Q: A lone phenylalanine, following two glycines in a loop, lies beside a pair of arginine-bearing helices. That is the site on the target, a domain of a Rhizobium response regulator, and the binder is a nanobody.

Target sequence: MGKLDRNAITILIVDDELSVRMALRAELEDAAMTVIEARNATEALRELEANMNIEAVLSDIRMPGGFDGVALARLVERRWPFVRILLTSGERAVSDRDLPSGTRYIAKPYESRQVVATIRGMVRGYA

Starting nanobody: EVQLVESGGGVVQPGGSLRLSCVASRITFPPKYMAWYRQTPGNQRDWLATITIDGDAVYADSVKGRFTVSRDNAKNTVYLQMNSLRPEDTALYYCRDDLGDYWGQGTLVTVSS

The predicted pose of the binder on its target:
């Protein structure tokens, strides 16, 4: 039973830059996560509607067209309250009090291993 | 083949109000996410607001507090109430069925003295 455990985290990464998504995918897959990609908030909503297995979203706050990661996080909180959200930004300090429940923030620059550890803590709750 | 038609655009003075409508036709179910965008010449379309089928809405910072999106699912219609209009709100306004990637044809809003 346990060795066939399908507890791999399924994570949706949201970023408009291909090079960022490729680097994140490589690190997350090395950490045994299943990765789904989106280029913007609208594609992210499409993936969330299609994939009930998504457990976490990693999104840049700033995205082209103005539909930003904070607005996405608010919709996710309402529609998928158990999905955990990690937001990234280099330009804006955001206190945890301003974020929807289940949403945390990590400032750029970050190391990919820091992202992996944070996602695991948010989804599984252990170190 | 969903079809979206915007209406309600026009010329208004600064500080004025307009209400835009977007009627969706040729659909089986009301769209789960309807959105408003606007576009000025030489620029990409800017997202303004998204409303879910249940009526929950999120807004771009530039319009929050001035614009309100609402919907009437029985009429397959979404609305954008625009208050305290400014000259920089002058644009072509589009509604969109975000998940289906359908766009309306646009309605022009001009805010001018």
């Amino acid at each position: 039973m346990g060795k066939l455990d399908r507890n791999a985290i399924t994570i949706l990464i949201v970023d408009d830059e291909l090079s960022v998504r490729m680097a994140l995918r490589a690190e997350l897959e090395d950490a045994a996560m299943t990765v789904i990609e989106a280029r913007n908030a609208t594609e992210a909503l499409r993936e969330l509607e299609a994939n009930m297995n998504i457990e976490a979203v990693l999104s840049d706050i700033r995205m082209p067209g103005g539909f930003d990661g904070v607005a996405l996080a608010r919709l996710v909180e309402r529609r998928w309250p158990f999905v955990r959200i990690l937001l990234t930004s280099g330009e804006r300090a955001v206190s945890d009090r301003d974020l929807p429940s289940g949403t945390r923030y990590i400032a750029k620059p970050y190391e990919s291993r820091q992202v992996v550890a944070t996602i695991r803590g948010m989804v599984r709750g252990y170190a | 083949e969903v079809q979206l038609v915007e209406s309600g655009g026009g010329v208004v003075q600064p500080g004025g109000s307009l209400r835009l409508s977007c009627v969706a036709s040729r659909i089986t179910f009301p769209p789960k996410y309807m959105a408003w965008y606007r576009q000025t010449p030489g620029n990409q379309r800017d997202w303004l607001a998204t409303i879910t089928i249940d009526g929950d809405a999120v807004y771009a910072d530039s319009v929050k507090g001035r614009f309100t999106v609402s919907r009437d699912n029985a009429k397959n219609t979404v609305y954008l109430q625009m208050n305290s209009l400014r000259p920089e709100d002058t644009a072509l306004y589009y509604c969109r069925d975000d998940l289906g990637d359908y766009w309306g044809q646009g309605t022009l809003v001009t805010v001018s003295s």

How do the two meet?

A: All structures and binding effects here come from computer prediction, with none measured in a laboratory. Numbering runs sequentially along each chain, without an antibody scheme. The nanobody's framework W47 lies against the target's G66, F67 and A71, with a backbone hydrogen bond to G65. CDR1 and CDR3 meet the target helix carrying T42, L45, R46 and E49, while CDR2 faces the one carrying L75 and R78. Each step makes one swap in the parent, the best design so far.

Q: The first step is L99M in CDR3, where the leucine rests on the target's L45 and R46, with a backbone hydrogen bond to R46. What does methionine do?

A: It is computed to be strongly unfavorable, and no reliable binding pose emerges. Methionine is also hydrophobic, but longer and more flexible, so leucine's branched shape may be what fits.

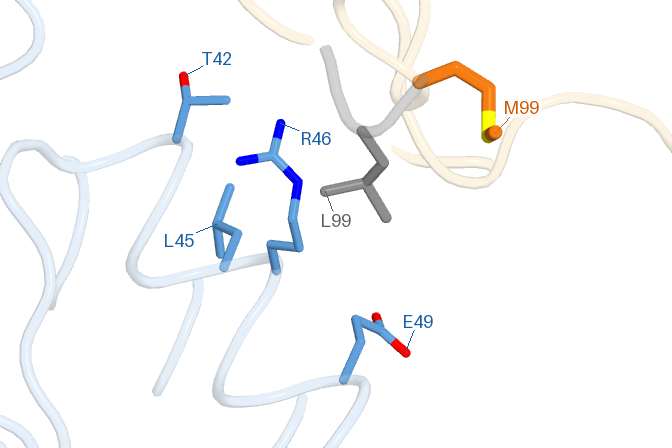
L99M is overlaid on the parent's pose near T42, L45, R46 and E49, with the old side chain gray, the new one orange and target residues blue. Each close-up shows one of several predicted models, with close polar atoms joined by dashes; a bond that most other predictions lack is treated as absent in the text.

Q: In CDR2, D56 lies against the target's R78 and forms a salt bridge with it. What about D56S?

A: This swap is computed to be very unfavorable, leaving the complex without a trustworthy pose. Serine gives up the charge and probably offers too little surface to compensate.

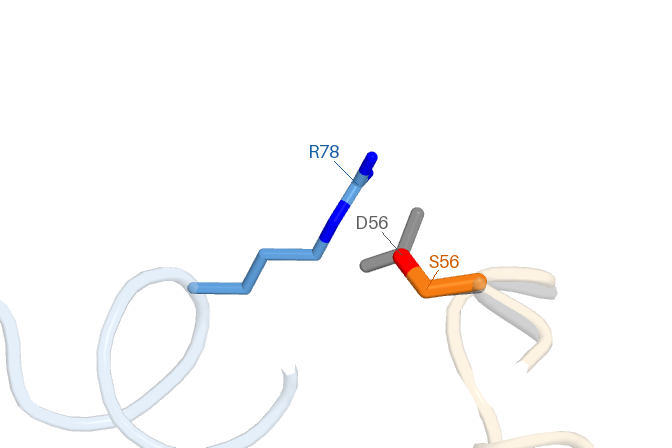
D56S is overlaid on the parent's pose beside the target's R78.

Q: Y33 in CDR1 contacts the target's L45 and E49, and hydrogen-bonds to E49 and R79. How does Y33S fare?

A: The change is computed to be highly unfavorable, and the nanobody's placement becomes uncertain. A small polar side chain plausibly leaves the target's L45 without a nonpolar partner.

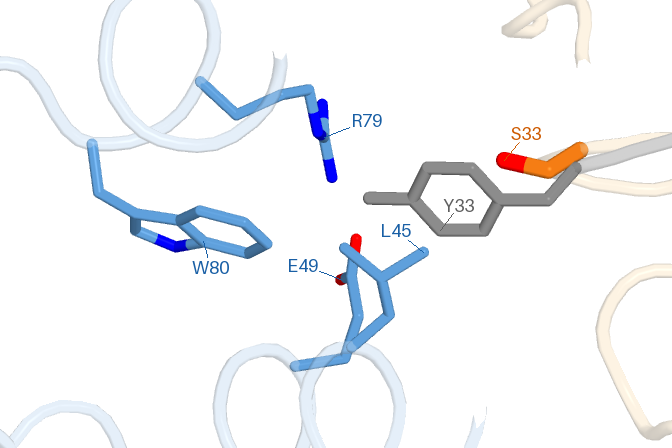
Y33S is shown on the parent's pose with the target's L45, E49, R79 and W80.

Q: What if D56G removes the side chain that pairs with the target's R78?

A: Glycine is computed to be sharply unfavorable, with no dependable pose. Like serine, it supplies neither charge nor bulk, and it may loosen the loop as well.

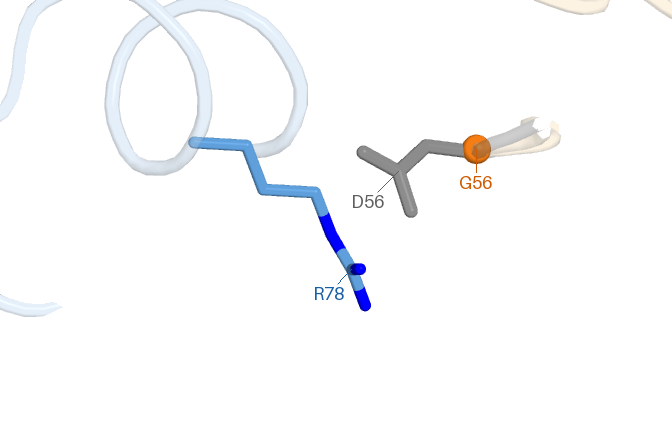
D56G is placed on the parent's pose next to the target's R78.

Q: And D56Y, which replaces that same salt-bridging aspartate with an aromatic ring?

A: That is computed to be favorable, and the variant becomes the parent. Y56 lies against the target's L75 and R78, while the nanobody's D54 picks up a salt bridge to R78. The ring probably adds useful surface against leucine and arginine while a neighbor takes over the charge pairing.

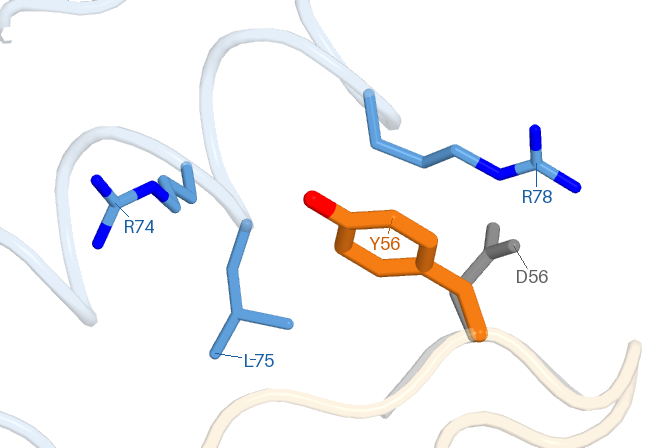
D56Y is shown with the target's R74, L75 and R78.

Q: In this parent, Y33 touches the target's L45 and E49 and hydrogen-bonds to E49. What happens with Y33M?

A: Methionine is computed to be strongly unfavorable, and no convincing pose is found. Nonpolar character alone seems insufficient here, and a flexible chain may be the wrong shape.

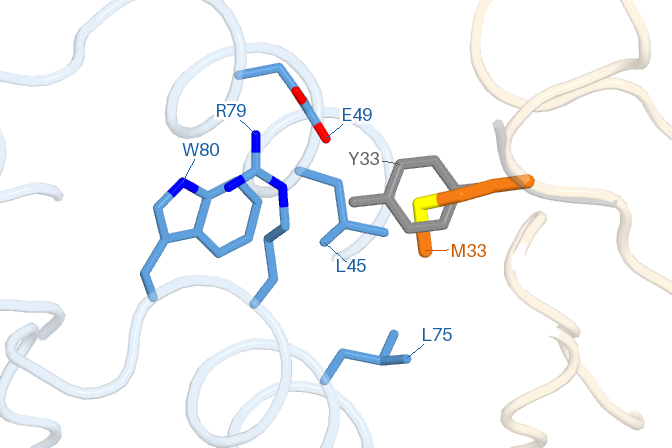
Y33M is overlaid on the parent's pose among the target's L45, E49, L75, R79 and W80.

Q: V58 in CDR2 sits against the target's A71 and L75. What does V58Y bring?

A: The effect is computed to be heavily unfavorable, with the binding pose left unresolved. Valine already reaches the helix, so a much larger ring may simply have no room.

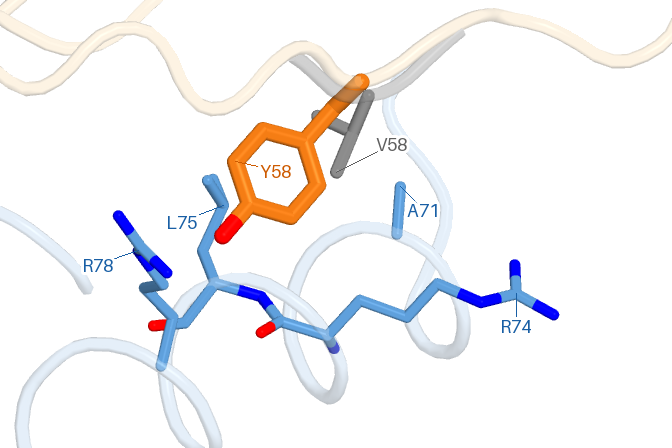
V58Y is laid on the parent's pose near the target's A71, R74, L75 and R78.

Q: T52, also in CDR2, only grazes the target's L75. How about T52L?

A: Leucine is computed to be favorable and is carried forward with Y56. L52 packs against the target's L75 and R78, and the nanobody's T50 now meets L75 too. The longer nonpolar side chain likely fills space that threonine leaves open, against leucine and the hydrocarbon stem of arginine.

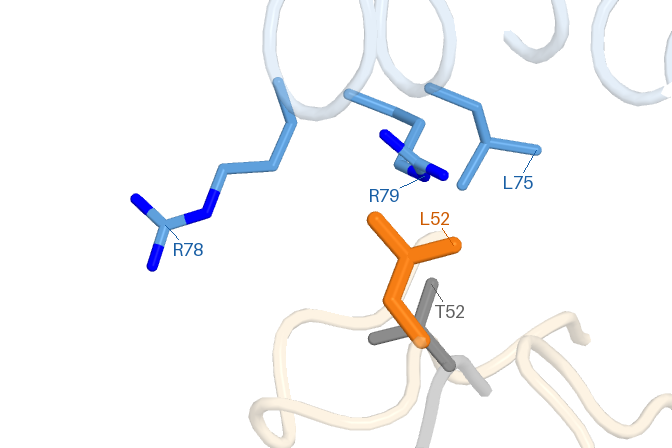
T52L is shown facing the target's L75, R78 and R79.

Q: D101 in CDR3 makes only slight contact with the target's R46. What comes of D101A?

A: It is computed to be very unfavorable, and the pose can no longer be trusted. So light a contact does not explain that. The negative charge may matter anyway, since the target's R46 is near the nanobody's own positive R96.

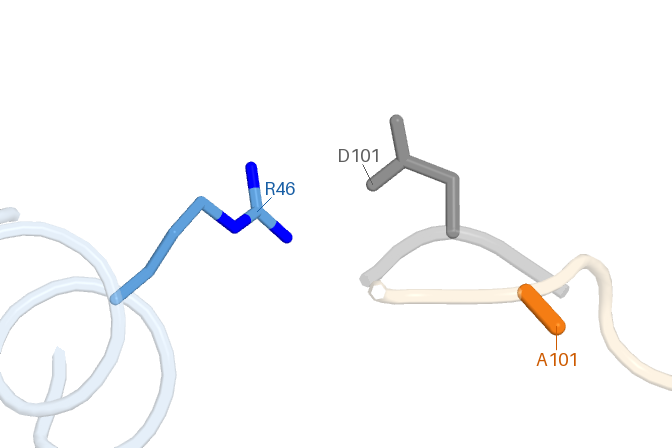
D101A is overlaid on the parent's pose beside the target's R46.

Q: D54 in CDR2 now holds the salt bridge to the target's R78. What is the outcome of D54W?

A: Tryptophan is computed to be severely unfavorable, giving no reliable pose. With tyrosine at 56, D54 is the remaining acidic partner for R78, and a bulky neutral ring apparently cannot stand in for it.

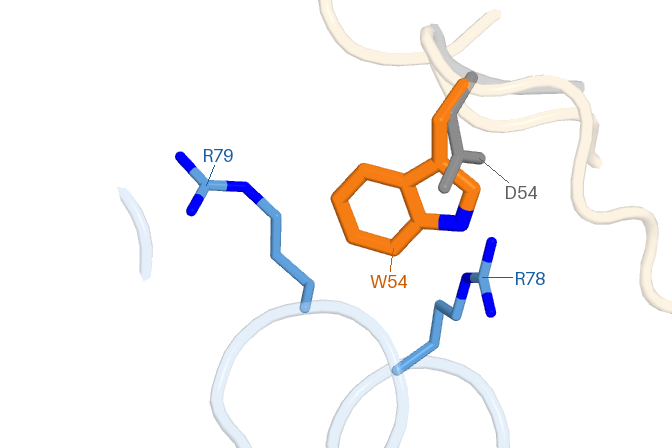
D54W is placed on the parent's pose near the target's R78 and R79.

Q: The nanobody's Y56 rests on the target's R78. What does Y56K do?

A: This step is computed to be strongly unfavorable, and the arrangement of the chains becomes doubtful. Lysine loses the flat ring and would bring a positive charge toward the target's R74 and R78, probably causing repulsion.

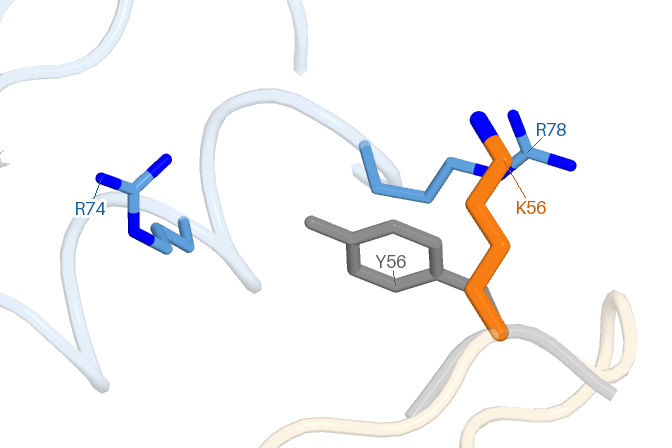
Y56K is shown on the parent's pose with the target's R74 and R78.

Q: T50 in CDR2 contacts the target's L75. How does T50S compare?

A: Though only a methyl group goes, the swap is computed to be highly unfavorable. S50 just brushes the target's F67 and no longer packs against L75, which suggests that the methyl supplies that contact.

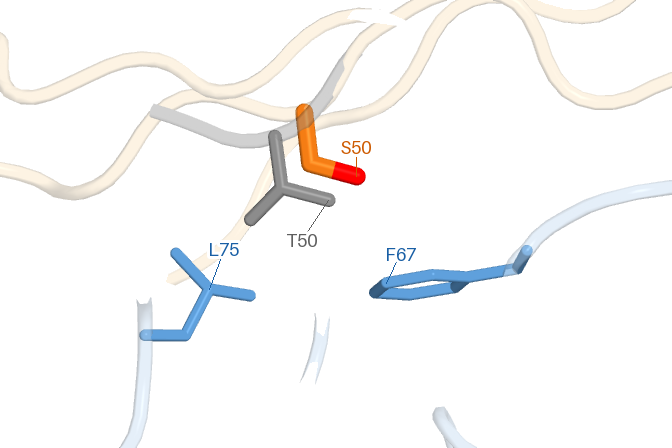
T50S is shown near the target's F67 and L75.

Q: Y33 still lies against the target's L45 and E49. What about Y33V?

A: Valine is computed to be favorable, so it joins L52 and Y56 in the parent. V33 hardly touches the target's L45, but the nanobody's L99 gains contact with E49, and D101 with R46. Removing the ring may let CDR3 settle closer. Serine and methionine, tried in earlier parents, bring no such benefit, so valine's compact, branched, nonpolar shape may matter, though its own contacts do not show why.

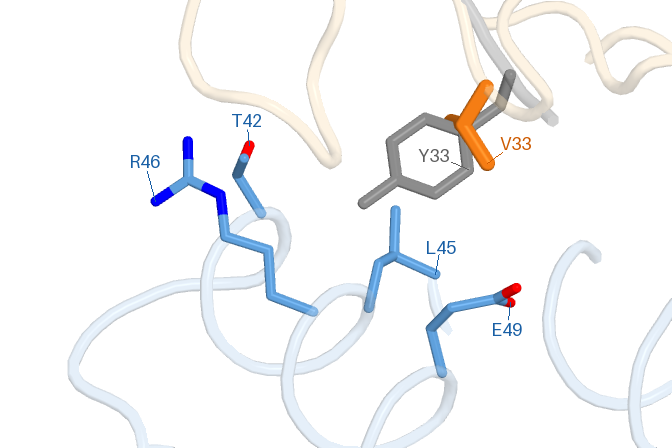
Y33V is shown with the target's T42, L45, R46 and E49.

Q: The nanobody's L52 now reaches the target's L75, R78 and R79. What happens with its isomer, in L52I?

A: Isoleucine is computed to be unfavorable. I52 keeps only R78, although the nanobody's V58 gains contact with the target's A71. Like threonine, isoleucine branches next to the backbone, which seems to limit its reach across this helix.

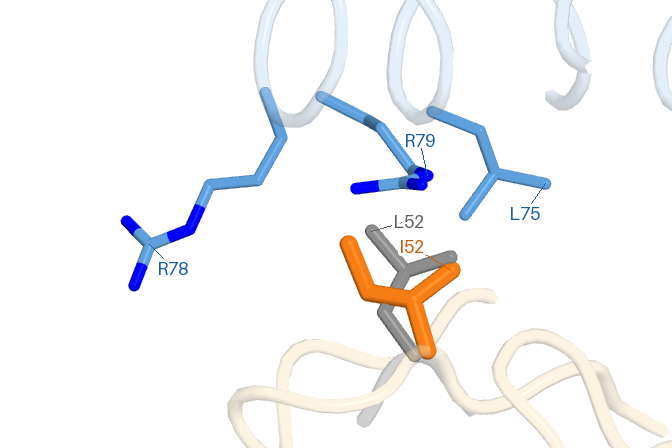
L52I is shown against the target's L75, R78 and R79.

Q: L99 in CDR3 touches the target's L45, R46 and E49. How does L99E turn out?

A: Glutamate is computed to be strongly unfavorable. E99 still contacts the target's E49, putting two negative charges together, and loses the packing against L45 and R46. Repulsion and the loss of leucine's shape probably both contribute.

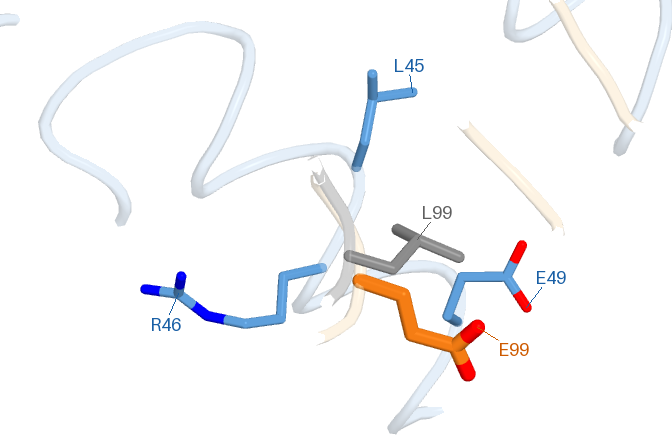
L99E is shown beside the target's L45, R46 and E49.

Q: What if T50L enlarges the threonine that rests on the target's L75?

A: The larger residue is computed to be very unfavorable. L50 contacts the target's F67 and L75, but the nanobody loses the hydrogen bond from Y37 to T42, the backbone bond from W47 to G65, and the contact of D98 with T42. The added bulk likely pushes the partners out of register. Given the serine result, this position appears to need threonine's size.

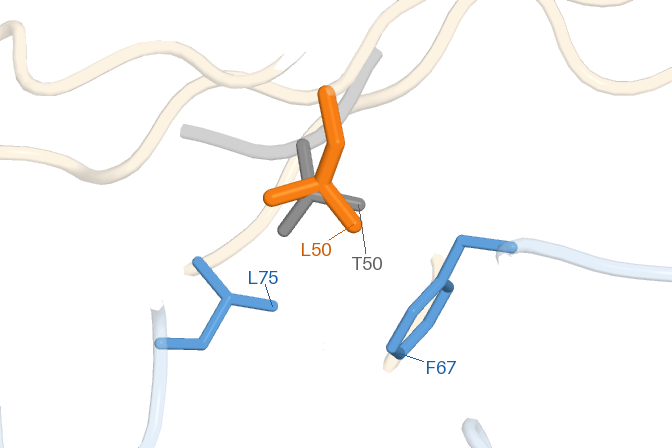
T50L is shown with the target's F67 and L75.

Q: Which design comes out best overall?

A: The one carrying Y33V, T52L and D56Y. It is computed to be far more favorable than the start, and its interface is predicted with confidence.

Final nanobody: EVQLVESGGGVVQPGGSLRLSCVASRITFPPKVMAWYRQTPGNQRDWLATILIDGYAVYADSVKGRFTVSRDNAKNTVYLQMNSLRPEDTALYYCRDDLGDYWGQGTLVTVSS

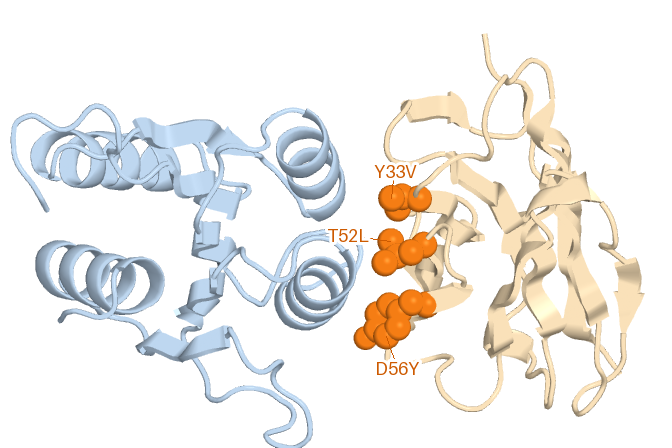
The whole final complex shows the target in pale blue and the nanobody in pale orange, with changed side chains as orange spheres.

Q: What does this target want from a binder?

A: The predictions favor close nonpolar packing around the target's L75 and R78. In CDR2 that means threonine at 50, leucine at 52, tyrosine at 56 and a compact valine at 58, with aspartate at 54 to pair with R78.

On the other helix, they favor the nanobody's L99 against the target's L45, R46 and E49, with a small branched valine at 33 and an aspartate at 101, which ends up salt-bridged to R46. The modelled interface also uses the nanobody's K32 to pair with E49, Y37 and D98 to meet T42, and W47 to cover the phenylalanine loop, though no swap tests these.

The predictions argue against lysine near the target's R78, glutamate near its E49, and removing the nanobody's acids at 54 or 101. They also disfavor extra bulk at 50 or 58, serine at 33, 50 or 56, glycine at 56, and methionine at 33 or 99. Shape appears to count as much as hydrophobicity, since even leucine and isoleucine are not interchangeable at 52.